The target is an OmpR/PhoB-type domain-containing protein from Colwellia.

Target sequence: MLISDKIIIADVEIFPGSREVYCCNRLVTLTGLEFNLLWLLMSDFPQLVTRESIAEHIFKRSLVESNRSINMHISAIRKKLLVNTDKSRIKTFRGEGYVF

Starting antibody Fv, with VH and VL each numbered sequentially: VH: QITLKESGPTLVKPTQTLTLTCTVSGFDLIFYKLHWIRQPPGKALEWLGVIKYFSTTSYNAAFMSRLTITKDNSKNQVVLTMNNMDPVDTATYYCARDSNSRQPIDYWGQGTLVTVSS VL: DIQMTQSPSSLSASVGDRVTITCKASQDIDRTLAWYQQKPGKAPKLLIYDATSRHTGVPDRFSGSGYGTDFTFTISSLQPEDIATYFCQQGFYLPWTFGQGTKLEIK

This is the structural model for those sequences.
Amino acid sequence: MLISDKIIIADVEIFPGSREVYCCNRLVTLTGLEFNLLWLLMSDFPQLVTRESIAEHIFKRSLVESNRSINMHISAIRKKLLVNTDKSRIKTFRGEGYVF
Amino acid sequence: QITLKESGPTLVKPTQTLTLTCTVSGFDLIFYKLHWIRQPPGKALEWLGVIKYFSTTSYNAAFMSRLTITKDNSKNQVVLTMNNMDPVDTATYYCARDSNSRQPIDYWGQGTLVTVSS
Amino acid sequence: DIQMTQSPSSLSASVGDRVTITCKASQDIDRTLAWYQQKPGKAPKLLIYDATSRHTGVPDRFSGSGYGTDFTFTISSLQPEDIATYFCQQGFYLPWTFGQGTKLEIK
């Protein structure tokens, strides 16, 4: 099995080839869109990912059409990444985007 | 075997548009970020920009008004387009593979010298 | 933009010598610093990443140290095949920036 590349930021590891995410060495189960969104955020670390970029590249729709979906997916990812910690790993820049 | 190869014109006249193609093999372009970096003769390397997963891009602000990077995963190609070339843009142009967060660039193309003169 | 100042610009040493090259960043870049080797007419090769970690297949004689703004690259015992230009690169801020290089020659 070839695991192509992984991205490690602090205690979060993402494996794009196998589509796995570990947080604190525990497997985290994400939906396909949640995974792609997390992958985008982690790949741009430490730069901000704009809501426009998320709409275009993850949801493939205009920002107006994507606003609710972006909010829901970010919230789901945050909840799933709070394993053994109370500190959020995704910072919101209101109206602009997110930084992992 | 991982390879990256830059191809395109080696001589460009001032004001013309440069188009360079990086053709990759030995890895799946969908899982990697590719950078364009240039080295003017006798000078330090200059980072131009990167195309990332999902075809998002980041450009060096010094060049972003005239720089576009695109890719086609099915053709294993990344394309650099740079408008309004000037003699100061004479350099060796490299494409390079980002190894992810811990290894910034693990494979470089051989580079192609682009001369801008009338 | 982060300036990377590399010293010395050229260096001449004998086989077996310990060689040290330094790189100074104009701002704190944590440990996000890589070292590359480039021989004339050839593509650069990654030697050290994250300031101290050797890339796969890189001989033990190559090492890196430092944190923040001051970084050091060392060849513990110079070999004839080590003739090249060496340069550092910071990857903490965009745009990525490179040192101007150190040309290493054998006496």

Every structure here is modelled, so take each effect on binding as a prediction rather than a measurement.

Q: The first candidate combines VH S101R and VL F92M. VH S101 grazes target I7 and I8, and VL F92 grazes target P46 and Q47. Is this variant predicted to bind worse than the starting design?

A: Yes, it is worse, and the starting design remains the running best. The complex cannot be modelled reliably, so no contacts explain the loss or single out either substitution.

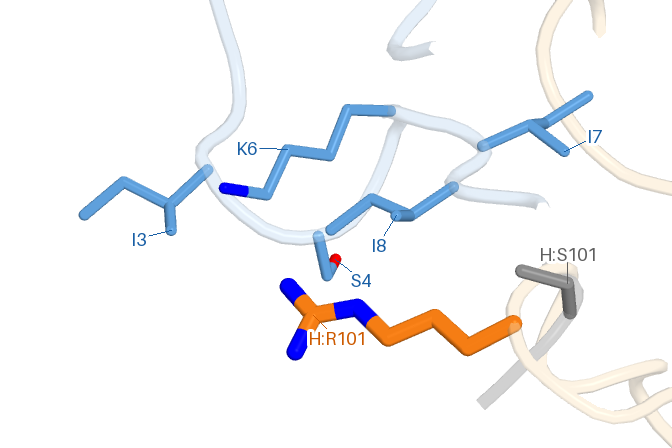
VH S101R near target I7 and I8, with the old side chain gray, the new one orange and target residues blue. Each close-up shows one of several predicted models, with close polar atoms joined by dashes; the description keeps to bonds found in a majority of the models.

Q: Consider VH Y53V with VL F92W. VH Y53 rests against target I7, W39 and S43, while VL F92 only brushes target P46 and Q47. Is the predicted binding stronger or weaker than that of the running best?

A: Much stronger, and both substitutions carry forward. VH V53 keeps only the contact with target W39, but VL W92 lies against target F45 and P46 and makes a backbone hydrogen bond with Q47. VH Y32 also gains a hydrogen bond to the backbone of target D5. The larger indole plausibly covers the target loop better, though the credit cannot be divided between the substitutions.

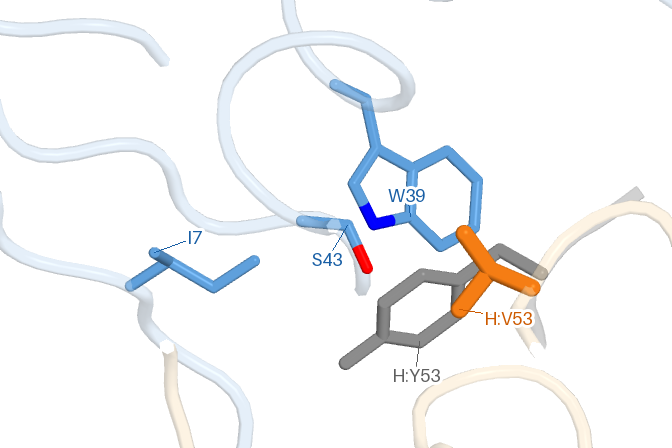
VH Y53V beside target I7, W39 and S43.

Q: VH N100 touches target I7. True or false: with VH N100L, the antibody is no longer expected to bind as well as the running best.

A: False; it is predicted to bind about as well, and the asparagine stays. The leucine meets target D5 and K6 instead, and VH F31 reaches target M1, but VH Y32 loses its hydrogen bond to the backbone of target D5. These gains and losses may cancel.

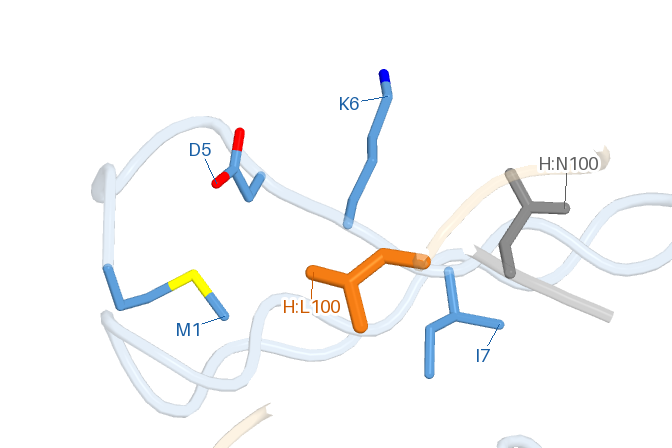
VH N100L beside target D5, K6 and I7.

Q: Take VH F31Y with VH K33A. F31 sits against target D5, P16, G17 and W39, and K33 hydrogen bonds to the backbone of target S43. Is this candidate predicted to bind worse than the running best?

A: Yes, it is worse, and it is set aside. VH Y31 keeps target P16, G17 and W39 but loses D5, and VH A33 makes no lasting contact. VH F54 gains a backbone hydrogen bond to target H57. Losing the lysine's bond is a likely cost, although the tyrosine may contribute.

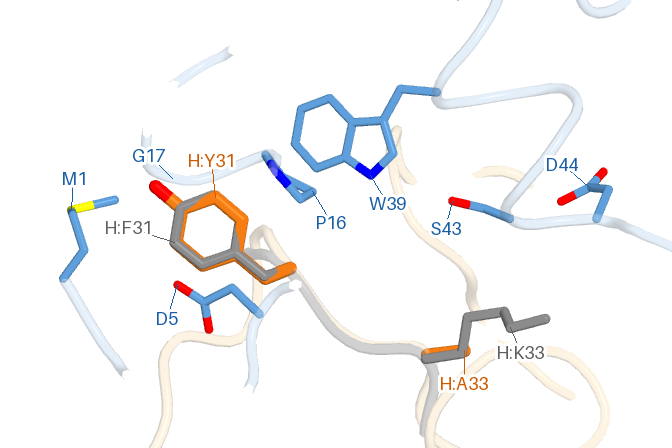
VH F31Y and VH K33A with target D5, P16, G17, W39 and S43.

Q: VH F54 nestles against target N36, W39, L40 and I58. Is the VH F54L variant modelled as a stronger or weaker binder than the running best?

A: Weaker, so the phenylalanine stays. Leucine still meets target N36 and W39 but no longer reaches L40 or I58. It is hydrophobic too, yet apparently too small to span this helical patch as the ring does.

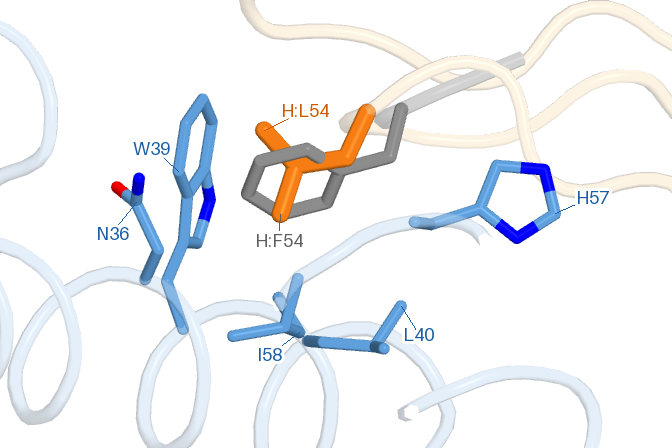
VH F54L among target N36, W39, L40 and I58.

Q: VH K52 lies against target D44 and forms a salt bridge with it. True or false: with VH K52P, predicted binding falls below that of the running best.

A: True, by a wide margin, and the lysine is kept. The salt bridge disappears and the antibody shifts, with the proline touching target Q47. VH K33 and F54 find new backbone hydrogen bonds with target F45 and D44, respectively, but VH F31 leaves target P16, G17 and W39. Proline removes the charge and constrains the backbone, and either could unsettle the fit.

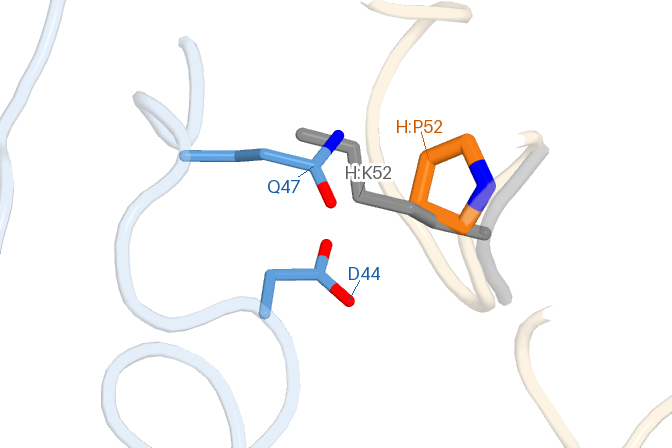
VH K52P near target D44 and Q47, with the old binder laid onto the new pose.

Q: Now pair VH F54I with VL W92V. VH F54 contacts target N36, W39, L40 and I58; VL W92 contacts target F45 and P46 and has a backbone hydrogen bond with Q47. Is predicted binding worse than for the running best?

A: Yes, far worse, and neither substitution is kept. No dependable arrangement of the complex emerges, so the new contacts are unknown. Trading broad aromatic rings for smaller branched side chains probably removes too much contact surface.

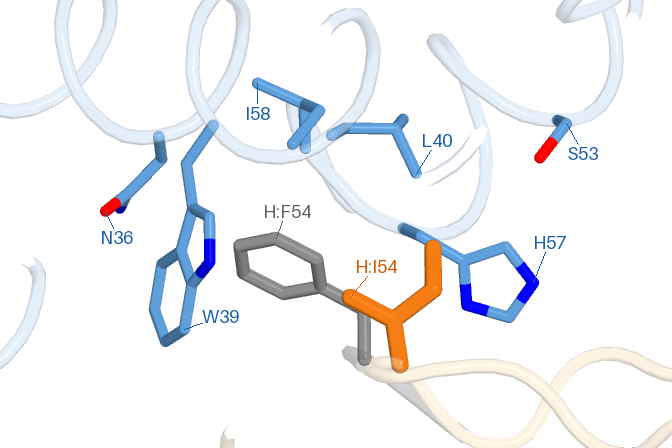
VH F54I with target N36, W39, L40 and I58.

Q: This candidate carries VH Y32L and VH F54P. Y32 touches target S4 and hydrogen bonds to the backbones of S4 and D5, while F54 covers target N36, W39, L40 and I58. Should we expect stronger or weaker binding than from the running best?

A: Much weaker, so the running best stands. VH L32 has no persistent contact, and VH P54 touches only target H57. Leucine lacks tyrosine's hydroxyl, and proline cannot cover what a phenyl ring does. Both losses may matter, in unknown proportion.

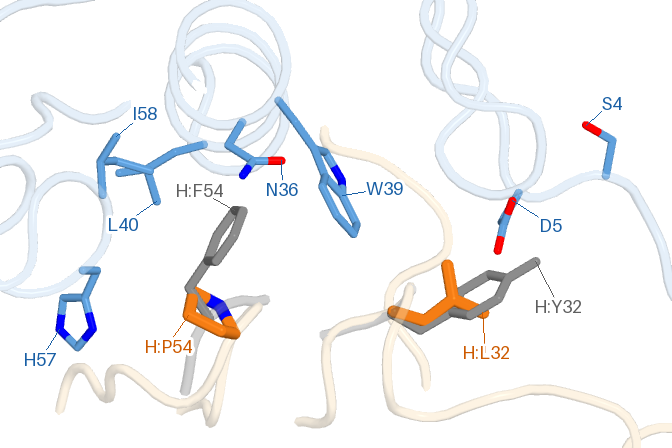
VH F54P and VH Y32L with target S4, D5, W39 and H57.

Q: VH K33 hydrogen bonds to the backbone of target S43. True or false: with VH K33E, the antibody is predicted to bind less well than the running best.

A: True, far less well, and the lysine remains. The hydrogen bond is gone, and the glutamate puts a negative charge near target D44. Repulsion together with the lost bond probably outweighs a new contact between VH S99 and target D5.

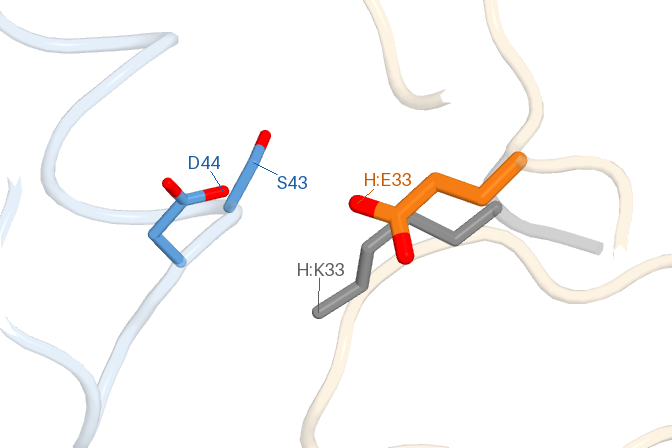
VH K33E beside target S43 and D44.

Q: Consider VH K33A with VL L94A. The lysine bonds to the backbone of target S43, and the leucine leans on target Q47. Is this variant computed to bind worse than the running best?

A: Yes, much worse, and it is dropped. VH A33 holds no steady contact, and VL A94 hardly reaches target Q47. The substitutions are not separated here, but every candidate so far that lacks VH K33 does worse, which suggests the lysine matters.

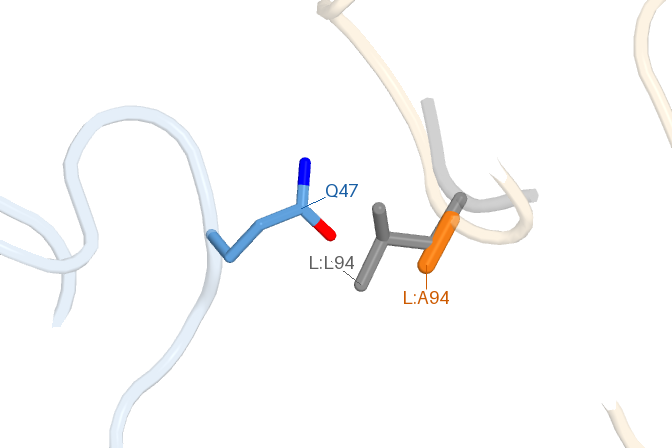
VL L94A beside target Q47.

Q: VH T56 rests on target H57. Is the VH T56N variant a stronger or weaker predicted binder than the running best?

A: Stronger, and it becomes the running best. The asparagine keeps target H57 and adds a hydrogen bond to target D44, already the partner of VH K52. Its amide reaches farther than threonine's hydroxyl, which likely lets it donate to the carboxylate.

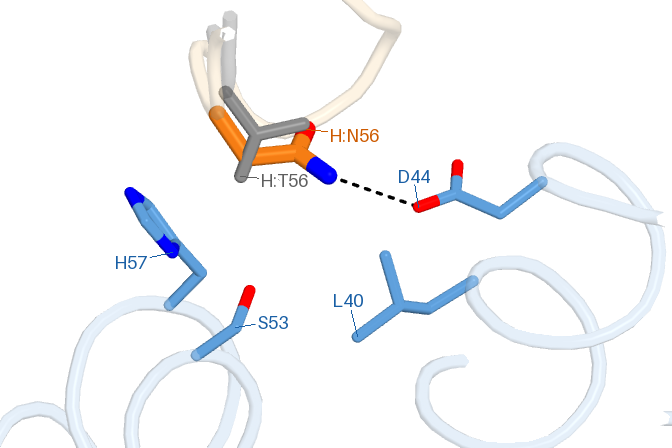
VH T56N with target D44 and H57.

Q: Take VH F54Y with VL Y93A. VH F54 lies on target N36, W39, L40 and I58, whereas VL Y93 has no regular target contact. True or false: this candidate is expected to bind less well than the running best.

A: True, and it is not adopted. VH Y54 keeps the ring's contacts, adds target H57 and hydrogen bonds to the backbone of target N36. VL A93 still makes no steady contact, but its neighbor W92 loses target F45 and P46. VL Y93 may help position that tryptophan, although a cost from VH F54Y cannot be excluded.

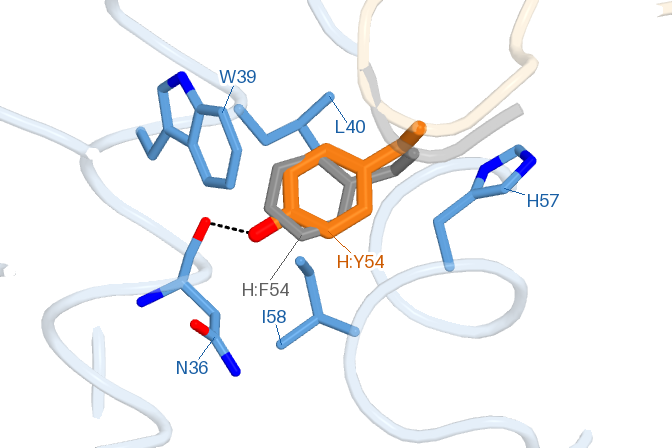
VH F54Y among target N36, W39, L40, H57 and I58.

Q: Here VH S55G comes with VL R31N. The serine skims target H57, and the arginine has no lasting target contact. Is predicted binding worse than for the running best?

A: No, it is about equivalent, and the running best is unchanged. VH G55 still skims target H57, and VL N31 remains unengaged. VH F31 trades target D5 for S4, VH Y32 loses its bond to the backbone of target S4, and VH D106 comes near the like charge of target D5. Both substituted positions seem too peripheral to matter much.

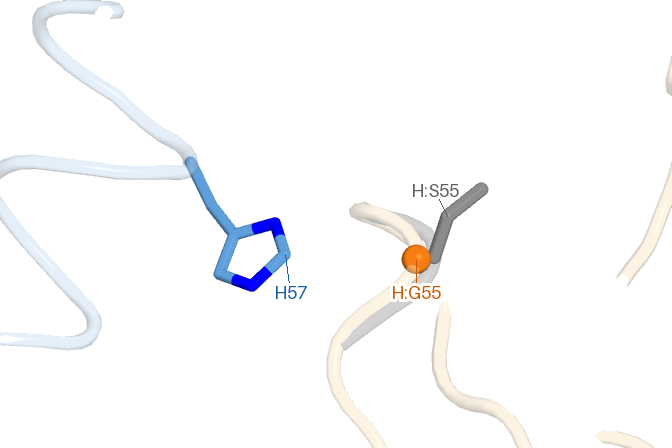
VH S55G beside target H57.

Q: Now combine VH K52R and VL L94A. The lysine forms a salt bridge with target D44, and the leucine touches target Q47. Is this a stronger or weaker modelled binder than the running best?

A: Neither; it is about on par, and is not carried forward. VH R52 preserves both the contact and the salt bridge with target D44, suggesting that positive charge is what counts. VL A94 only brushes target Q47, and VL W92 loses target F45. Since VL L94A is tolerated here, VH K33A looks the likelier cause of the large drop when those two are paired.

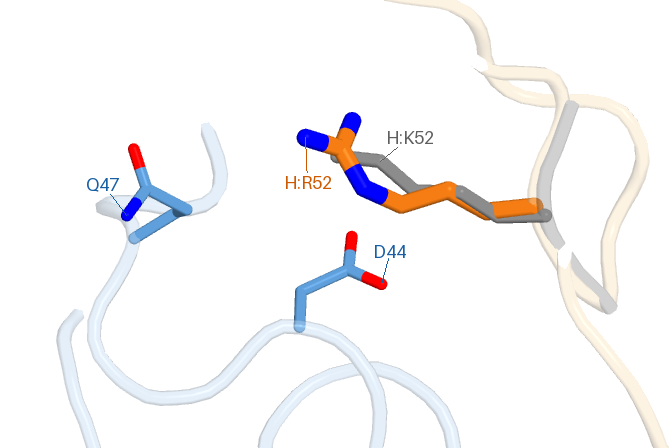
VH K52R with target D44 and Q47.

Q: Consider VH N100F with VH P104A. N100 touches target I7, and P104 has no steady target contact. True or false: this candidate is no longer predicted to bind as well as the running best.

A: False; it does about as well, and the running best stays. VH F100 spreads over target M1, D5, K6, I7 and P16, VH S101 settles against target I7, and VH A104 remains unengaged. However, VH F31 loses target D5, and VH Y32 loses its bond to the backbone of target S4. The ring may be gaining contacts at their expense.

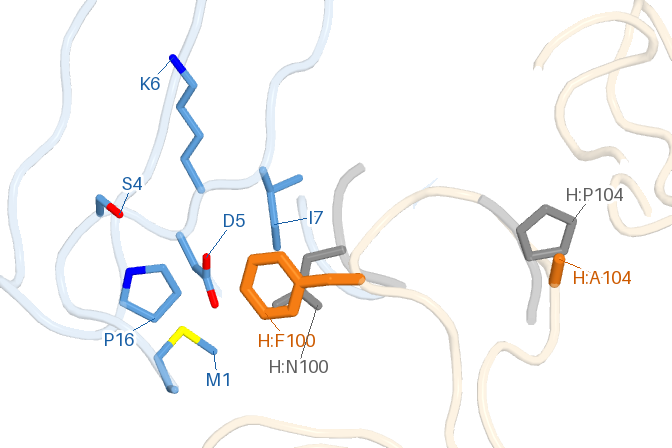
VH N100F and VH P104A with target M1, D5, K6, I7 and P16.

The best design overall carries VH Y53V, VH T56N and VL F92W. Its interface is modelled with confidence, and it is predicted to bind far better than the start.

Final sequences: VH: QITLKESGPTLVKPTQTLTLTCTVSGFDLIFYKLHWIRQPPGKALEWLGVIKVFSNTSYNAAFMSRLTITKDNSKNQVVLTMNNMDPVDTATYYCARDSNSRQPIDYWGQGTLVTVSS VL: DIQMTQSPSSLSASVGDRVTITCKASQDIDRTLAWYQQKPGKAPKLLIYDATSRHTGVPDRFSGSGYGTDFTFTISSLQPEDIATYFCQQGWYLPWTFGQGTKLEIK

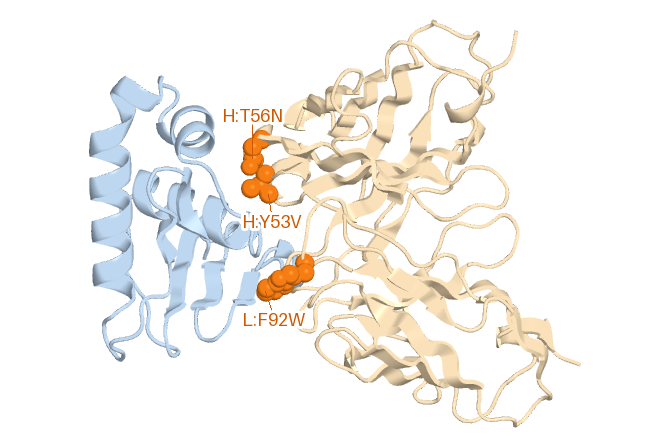
The whole final complex, with the target pale blue, the binder pale orange and side chains that differ from the start as orange spheres.

So what does this target want from a binder? Around target S43 and D44, the predictions favor positive charge and hydrogen bond donors: lysine at VH 33, lysine or arginine at VH 52, and asparagine at VH 56. They favor phenylalanine at VH 54 across target N36, W39, L40 and I58, and tryptophan at VL 92 on target F45, P46 and Q47, in combination with the compact valine at VH 53. The aromatic VH F31 and Y32 and VL Y93 also look worth keeping, though each is changed only alongside another residue.

The predictions disfavor an acidic side chain at VH 33, proline at VH 52, and smaller aliphatic residues at VH 54. Larger hydrophobic side chains at VH 100 bring no clear predicted gain, so a new contact should be weighed against the existing ones it may disturb.